The starting design is a helical minibinder of 90 residues that rests its first, second and fourth helices against a bacterial DUF4304 domain-containing protein. Every structure and outcome here comes from prediction, and none has been measured.

Target sequence: MSAKGRELIDSALVPTHVKRPPKKPRFNYIVGFETRWHGGFFYFVAKYASPGPHASSPFFAQPFARFAYQGDGRFRLAYMRHTGQWWEIRSGIDMNEALEIVRQGGLFSP

Starting binder: SYFKYVLKQAEGKDKKLIKKLLKLTDEVEDLLDNGEPASKKKERYKKILKEFYKVKKDVDNDQLKDIYKKLRKKAKDIYKLIEEQEKLNQ

Backbone model:
């Protein structure tokens, strides 16, 4: 899982989302990605720089896709709703299907 | 979420534009579970997409351009998922 997640980050997420840093940034921007295991879930996490004098921290991280293992090589996949709640909208899918959904973006984008 | 942090840093016209773009994207996201017929969801989506194109004229820097493109693409990708789910449920 972690190795496949890192492969997706390097091959797709970074090239798609990590741009050259702005010269005079007006608000936060993506600087990278990581994976995390927490509470039985596997997460894709976007990392952001928070420039400017109003930022409480120079960087922060935000999970945007969550995988729950169902057994038998199958997963439930959740995204973070704009309300802040995780919502599982795909289930019974294998690892390659789940990774492809994250690659496609949509609800499962940073 | 990510965009609440963007709004926290954004000021003036930037903040107004980002709020508008987020509202449009959130409205498409809400179509996923609002129970309306597919034809009604399509009608709403088309109006939301027109609003995206209307506000494009206010995008005046590279960071706003990136956010605009990202949120418009997200809205389109969400609607594609809505269409796919409607086919599976019928």
């Amino acid at each position: 899982m972690s190795a496949k997640g890192r492969e997706l980050i390097d091959s797709a997420l970074v090239p798609t989302h990590v741009k050259r840093p702005p010269k005079k940034p007006r608000f936060n921007y993506i600087v990278g990605f990581e994976t995390r295991w927490h509470g039985g879930f596997f997460y894709f996490v976007a990392k952001y720089a928070s420039p400017g004098p109003h930022a409480s921290s120079p960087f922060f991280a935000q999970p945007f896709a969550r995988f729950a293992y169902q057994g038998d090589g199958r997963f439930r996949l959740a995204y973070m709703r704009h309300t802040g709640q995780w919502w599982e909208i795909r289930s019974g899918i294998d690892m390659n299907e789940a990774l492809e959904i994250v690659r496609q973006g949509g609800l499962f984008s940073p | 979420s990510y965009f609440k942090y963007v709004l926290k840093q954004a000021e003036g016209k930037d903040k107004k534009l980002i709020k508008k773009l987020l509202k449009l994207t959130d409205e498409v996201e809400d179509l996923l579970d609002n129970g309306e017929p597919a034809s009604k969801k399509k009608e709403r989506y088309k109006k939301i997409l027109k609003e995206f194109y209307k506000v494009k004229k206010d995008v005046d820097n590279d960071q706003l351009k990136d956010i605009y493109k990202k949120l418009r693409k997200k809205a389109k990708d969400i609607y594609k998922l809505i269409e796919e789910q409607e086919k599976l449920n019928q």

The binder's V6, I18, L64 and I67 gather around F27 in a target loop, while its D14 and D60 form salt bridges with the target's R26. Binder helix 2 runs past the target's Y79, R81, H82 and W87, and helix 4 reaches the target's G106 and L107.

## Trial 1: Q9H and D30Y

The binder's Q9 hydrogen-bonds to the target backbone at N28 and P51, and its D30 engages the target's R81 and H82. What happens with Q9H and D30Y?

The result is inferior by the score. H9 only grazes the target and Y30 makes no lasting contact. Lost polar bonds are a likely cause, though either replacement could be responsible.

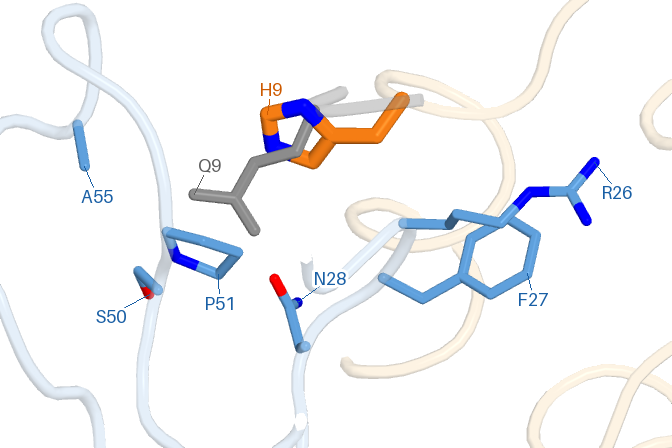
Q9H near the target's F27, N28 and P51, with the old side chain gray, the new one orange and target residues blue. Each close-up shows one of several predicted models, with close polar atoms joined by dashes; the text counts only contacts that most of the models share.

## Trial 2: S1H and Q63F

How do S1H and Q63F fare, when S1 only brushes the target's Q62 and Q63 bonds to the target backbone at R26 and F27?

By the score, they are inferior to the start. The binder shifts, with H1 against the target's G84 and F63 scarcely reaching the target's F27. A phenyl ring cannot supply glutamine's hydrogen bonds, which may loosen the hold on this loop.

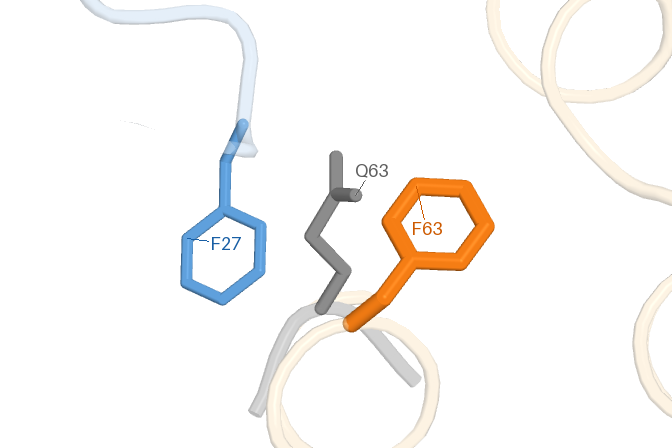
Q63F beside the target's F27, with the old binder overlaid on the new pose.

## Trial 3: Y2F and E29Y

Y2 lies against the target's N28 and Y48, while E29 hydrogen-bonds to the target's Y79 and H82 backbone. What do Y2F and E29Y bring?

They give a far inferior score. F2 keeps the same neighbors, but Y29 sits against the target's Y79, R81 and H82 without either hydrogen bond, so suspicion falls on position 29.

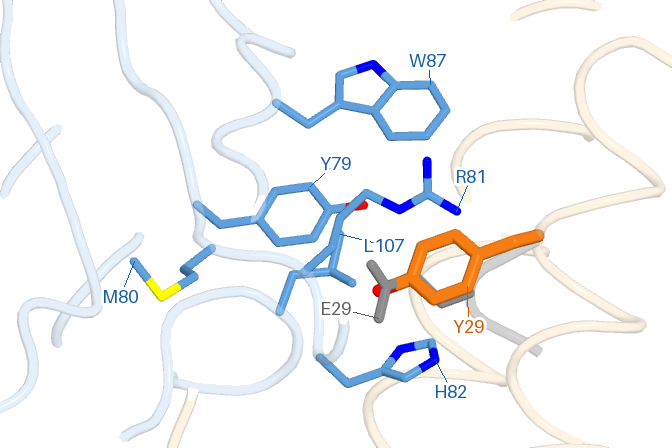
E29Y among the target's Y79, R81 and H82.

## Trial 4: D66Q and I78V

What follows from D66Q and I78V, where D66 skims the target's K19 and I78 leans on the target's L107?

This pair scores as inferior. V78 still meets the target's L107, though the binder's L32 no longer does, and Q66 has no stable partner. These small changes do not clearly explain the result.

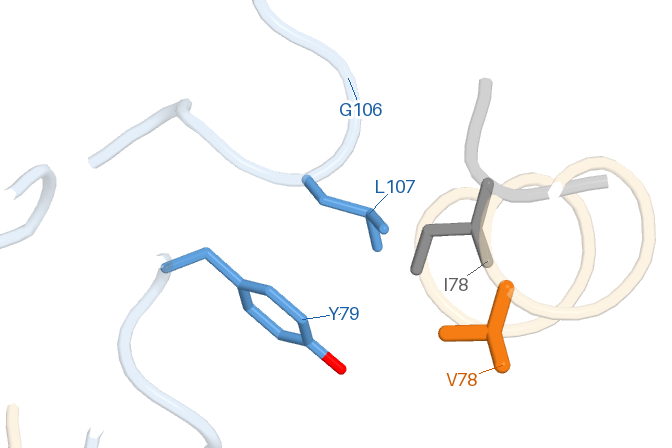
I78V with the target's Y79, G106 and L107.

## Trial 5: N61R and L64R

N61 touches the target's R26, and L64 the target's F27. How does the design respond to N61R and L64R?

It comes out inferior by the score. Neither arginine settles on the target, the pose moves, and V6 and Q9 lose the target's F27. Added positive charge probably sits poorly near an arginine and a nonpolar ring.

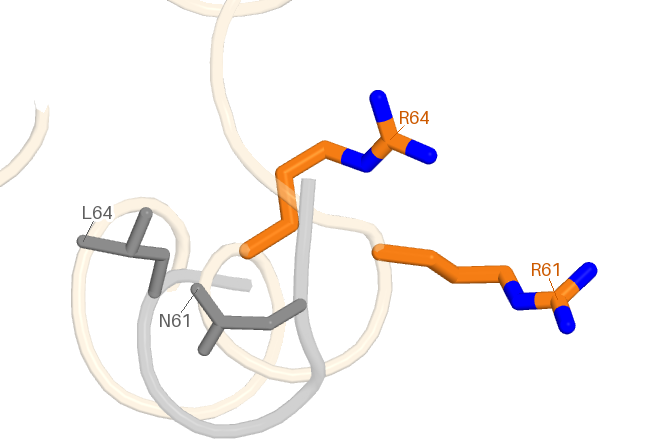
N61R and L64R, with the old binder overlaid on the new pose and no target residue close enough to draw.

## Trial 6: E29T and Q63D

E29 hydrogen-bonds to the target's Y79 and H82, and Q63 to the target backbone at R26 and F27. What about the shorter side chains of E29T and Q63D?

The score is far inferior. T29 merely touches the target's Y79, and D63 forms a salt bridge with the target's R26. That bridge apparently cannot make up for the hydrogen bonds lost at both positions.

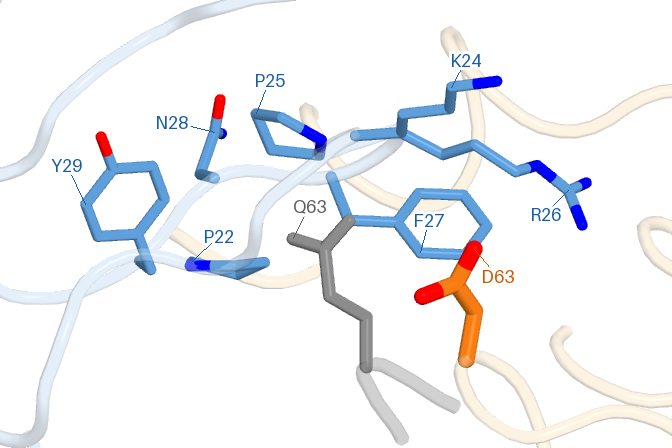
Q63D by the target's P22, P25, R26 and F27.

## Trial 7: Y5N and K46E

Y5 contacts the target's N28 and F60, whereas K46 has no regular partner on the target. Do Y5N and K46E matter?

The score is about level, so the start remains the best design so far. N5 still reaches the target's F60, suggesting that position 5 can do without a ring.

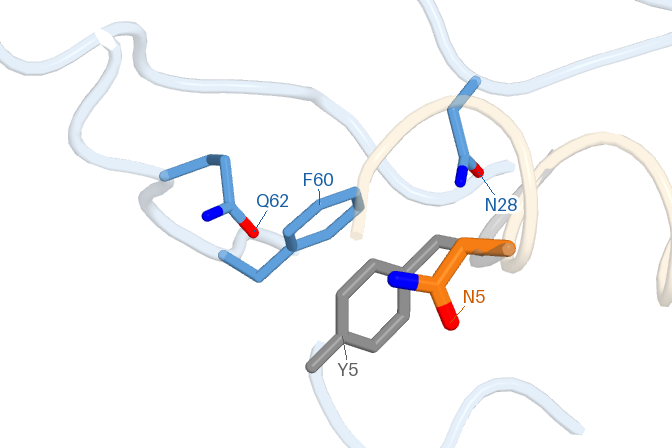
Y5N near the target's N28, F60 and Q62.

## Trial 8: D60Y

D60, in a binder loop, pairs with the target's R26. What does D60Y do alone?

It leaves the design far inferior by the score. Y60 finds no lasting contact, and the neighboring N61 also loses the target's R26. The salt bridge probably helps secure this loop.

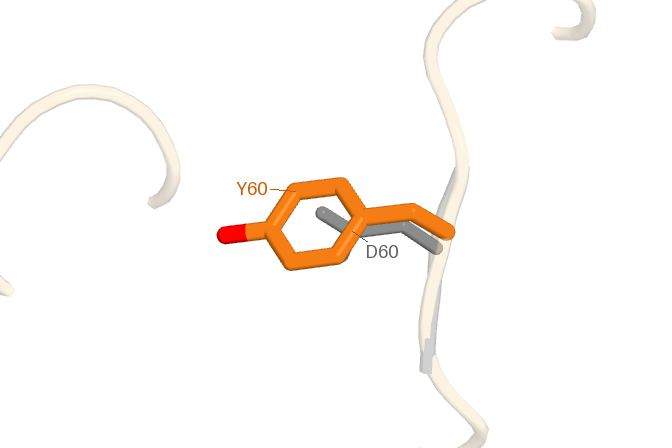
D60Y, with the old binder overlaid on the new pose and no target residue near enough to show.

## Trial 9: Y5R and D77S

Y5 rests on the target's F60, and D77 hydrogen-bonds to the target backbone at G106. Where do Y5R and D77S lead?

The design is superior by the score, and both replacements carry forward. R5 stays on the target's F60, while S77 fits against the target's G106 and L107. A small, neutral residue may suit that loop, but the credit cannot be divided.

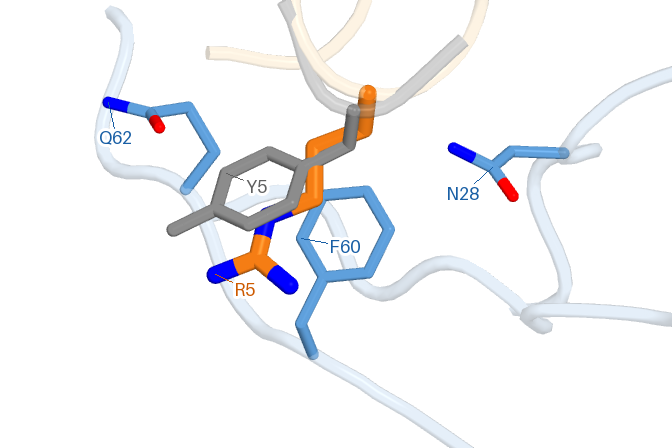
Y5R with the target's N28, F60 and Q62.

## Trial 10: E29Y

E29 still hydrogen-bonds to the target's Y79 and H82. How does E29Y behave by itself?

By the score it is far inferior. Y29 touches the same patch without those bonds, and D33 loses its salt bridge to the target's R81. The bulky, neutral ring seems to disrupt a polar network, which could also account for trial 3.

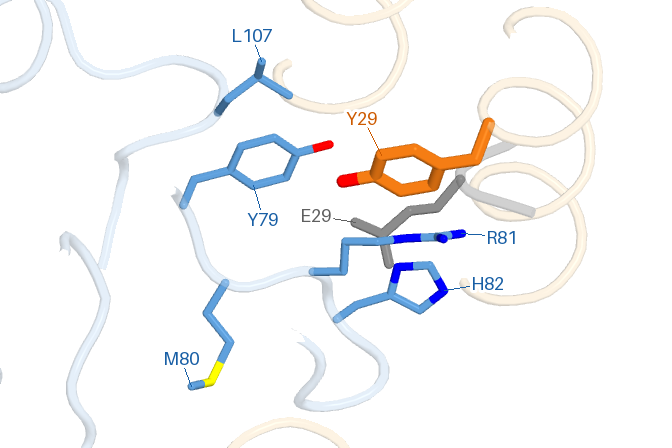
E29Y against the target's Y79, R81 and H82.

## Trial 11: D30Q

D30 hydrogen-bonds to the target's H82. What is the effect of D30Q?

The score hardly moves, and the replacement is not kept. Q30 has no consistent contact, so that bond looks dispensable. This hints that trial 1 suffered from Q9H or from tyrosine's bulk.

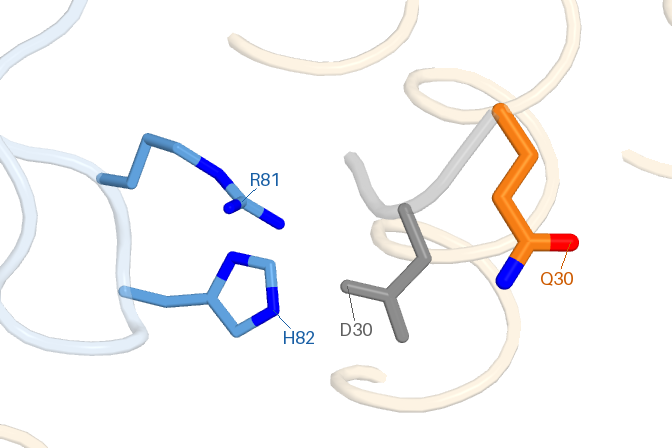
D30Q near the target's R81 and H82.

## Trial 12: Q9S and N61W

With Q9 bonded to the target backbone at P51 and N61 touching the target's R26, what comes of Q9S and N61W?

A far inferior score follows. S9 makes only glancing contacts, while W61 lies against the target's R26 and F27. Serine may be too short to replace glutamine, or tryptophan may crowd the loop.

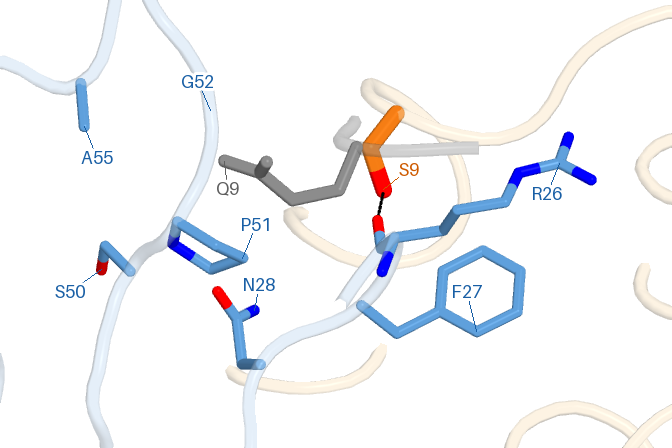
Q9S with the target's R26, F27, N28 and P51.

## Trial 13: V6T and I78V

V6 sits against the target's F27, and I78 against the target's L107. How do V6T and I78V compare?

They roughly tie with the best design so far and are set aside. Both keep their partners, presumably because their branched shapes resemble the originals. I78V is thus tolerated here, so it cannot simply be blamed for trial 4.

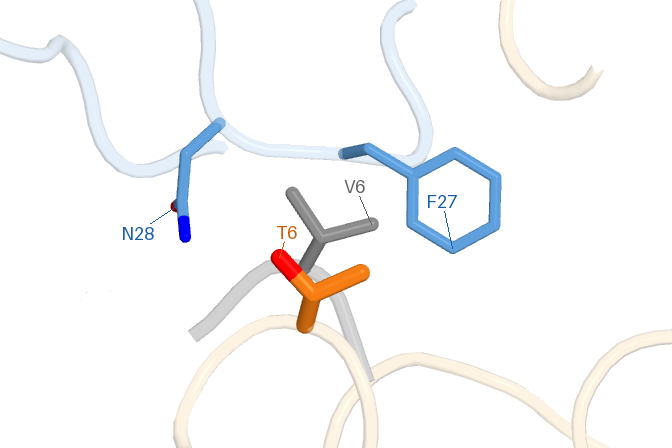
V6T beside the target's F27 and N28.

## Trial 14: Y2Q

Y2 contacts the target's N28 and Y48. What happens when Y2Q swaps its ring for an amide?

The replacement is superior by the score and is kept. Q2 lies against the target's Y48 and F60, and K4 gains a hydrogen bond to the target backbone at H82. A slimmer side chain may let helix 1 settle more comfortably.

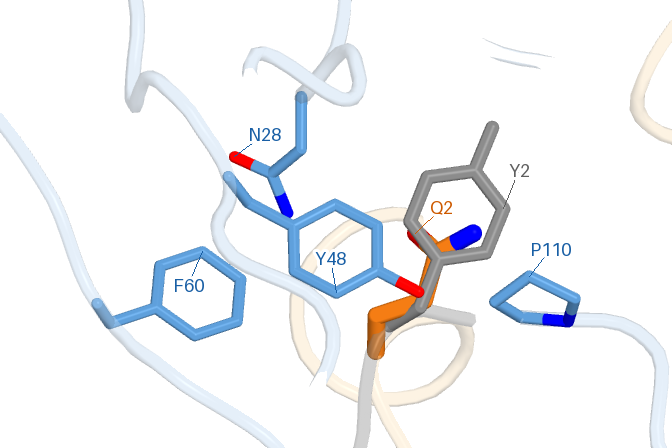
Y2Q among the target's N28, Y48 and F60.

## Trial 15: F3Y and D33M

F3 has no persistent contact, while D33 pairs with the target's R81 and touches its W87. What do F3Y and D33M change?

Together they score as superior, giving a new best design so far. Y3 meets the target's H82, and M33 gives up the salt bridge but stays on the target's W87. The added ring contact or the nonpolar neighbor for tryptophan could each be helping.

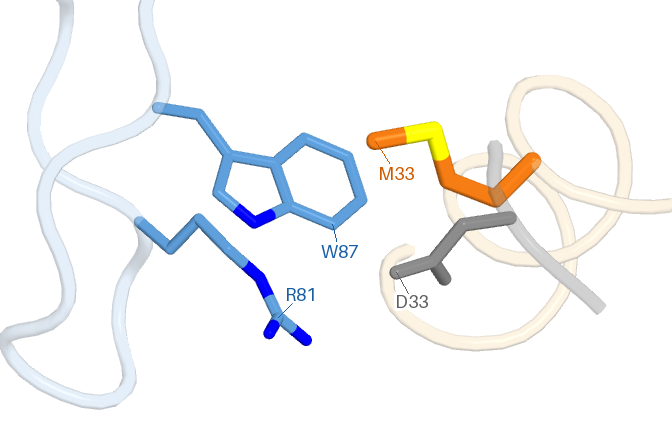
D33M with the target's R81 and W87.

## Trial 16: R5S

R5 leans on the target's F60. Does R5S make a difference?

The score is essentially unchanged, and arginine stays. S5 hydrogen-bonds to the target's N28 instead. Position 5 again looks tolerant, which points tentatively to D77S for the gain in trial 9.

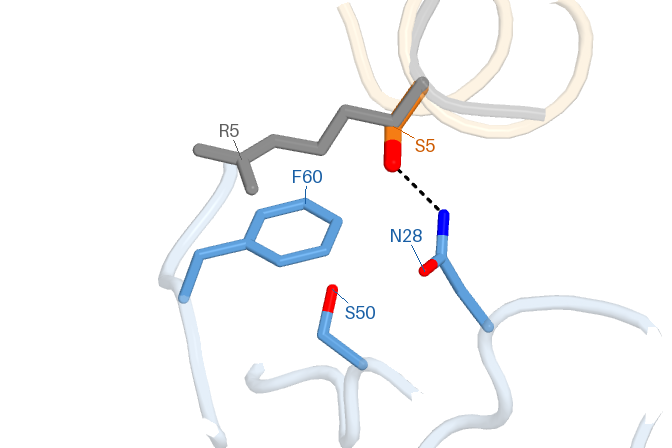
R5S near the target's N28, S50 and F60.

## Trial 17: E84M

E84, late in helix 4, now forms a salt bridge with the target's R90. How does E84M fare?

It scores about the same and is not adopted. M84 only brushes the target's R90, so this bridge probably contributes little.

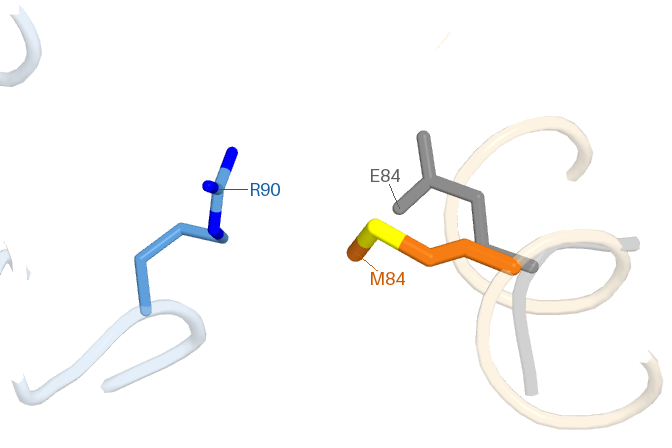
E84M beside the target's R90.

## Trial 18: E29Q and K70Q

E29 now bonds to the target's Y79 and R81, and K70 to the target's H17 and P110 backbone. What if E29Q and K70Q neutralize both?

The outcome is far inferior by the score. Q29 keeps its bond to the target's Y79 but loses the salt bridge, and Q70 lets go of the target's H17. Charge may matter at either site or both.

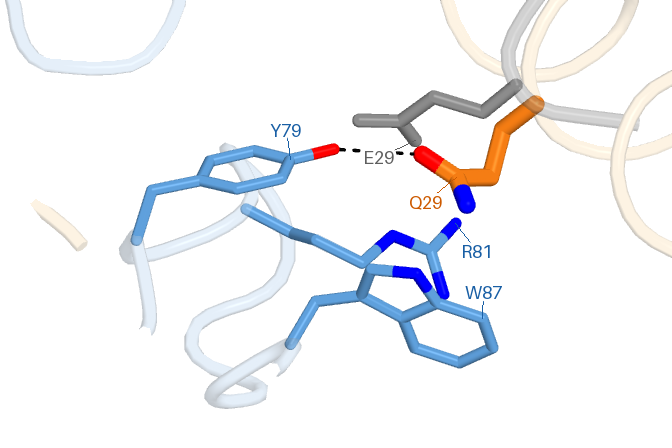
E29Q with the target's Y79, R81 and W87.

## Trial 19: D14E and E29D

D14 pairs with the target's R26, and E29 with the target's R81 and Y79. What do D14E and E29D do by changing length while keeping charge?

They prove inferior by the score. E14 retains its contacts, though D60 loses its bridge to the target's R26. D29 pairs with the target's R81 but misses its Y79, suggesting that reach counts as well as charge.

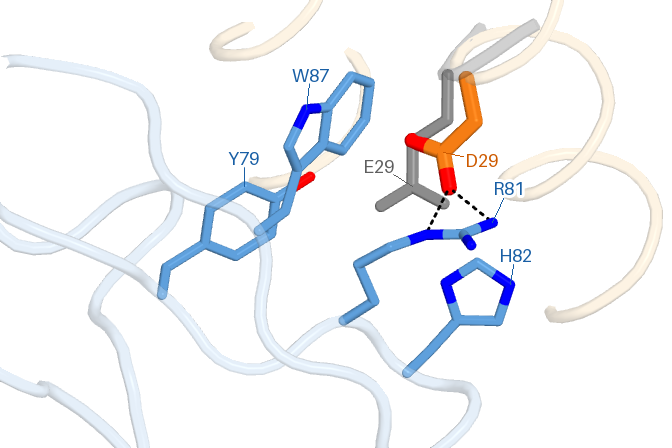
E29D among the target's Y79, R81, H82 and W87.

## What this target wants

The best design overall carries Y2Q, F3Y, Y5R, D33M and D77S. It is far superior to the start by the score, and its interface is predicted with confidence.

Final binder: SQYKRVLKQAEGKDKKLIKKLLKLTDEVEDLLMNGEPASKKKERYKKILKEFYKVKKDVDNDQLKDIYKKLRKKAKSIYKLIEEQEKLNQ

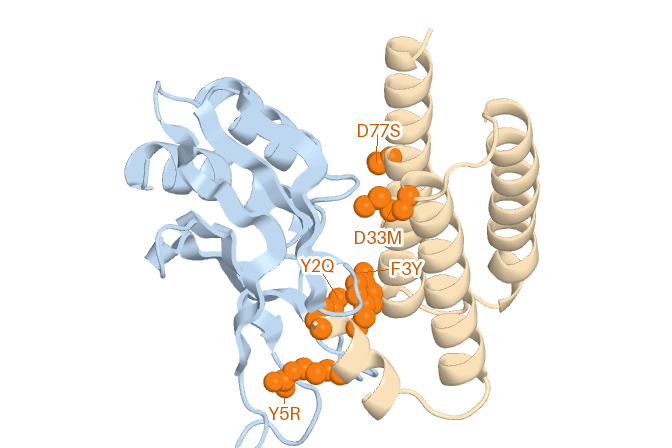
The final complex, with the target pale blue, the binder pale orange and side chains that differ from the start as orange spheres.

The predictions favor two acidic anchors on the binder: glutamate at 29, long enough to reach the target's Y79 and R81, and aspartate at 60, facing the target's R26. Tyrosine alone at either position is very costly. Around the target's F27, they favor keeping the binder's nonpolar I18, L64 and I67, with glutamines at 9 and 63 bonding to the target backbone, though this rests on contacts and paired replacements.

Elsewhere, the models prefer glutamine at binder position 2. With less certainty about each, they favor tyrosine at 3 by the target's H82, methionine at 33 on the target's W87, and serine at 77 by the target's G106 and L107. Binder positions 5, 30 and 84 allow some freedom. The changes to avoid, as predicted, are removing the acidic anchors, shortening residue 29, replacing the backbone-bonding glutamines, and bringing arginines toward the target's R26 and F27.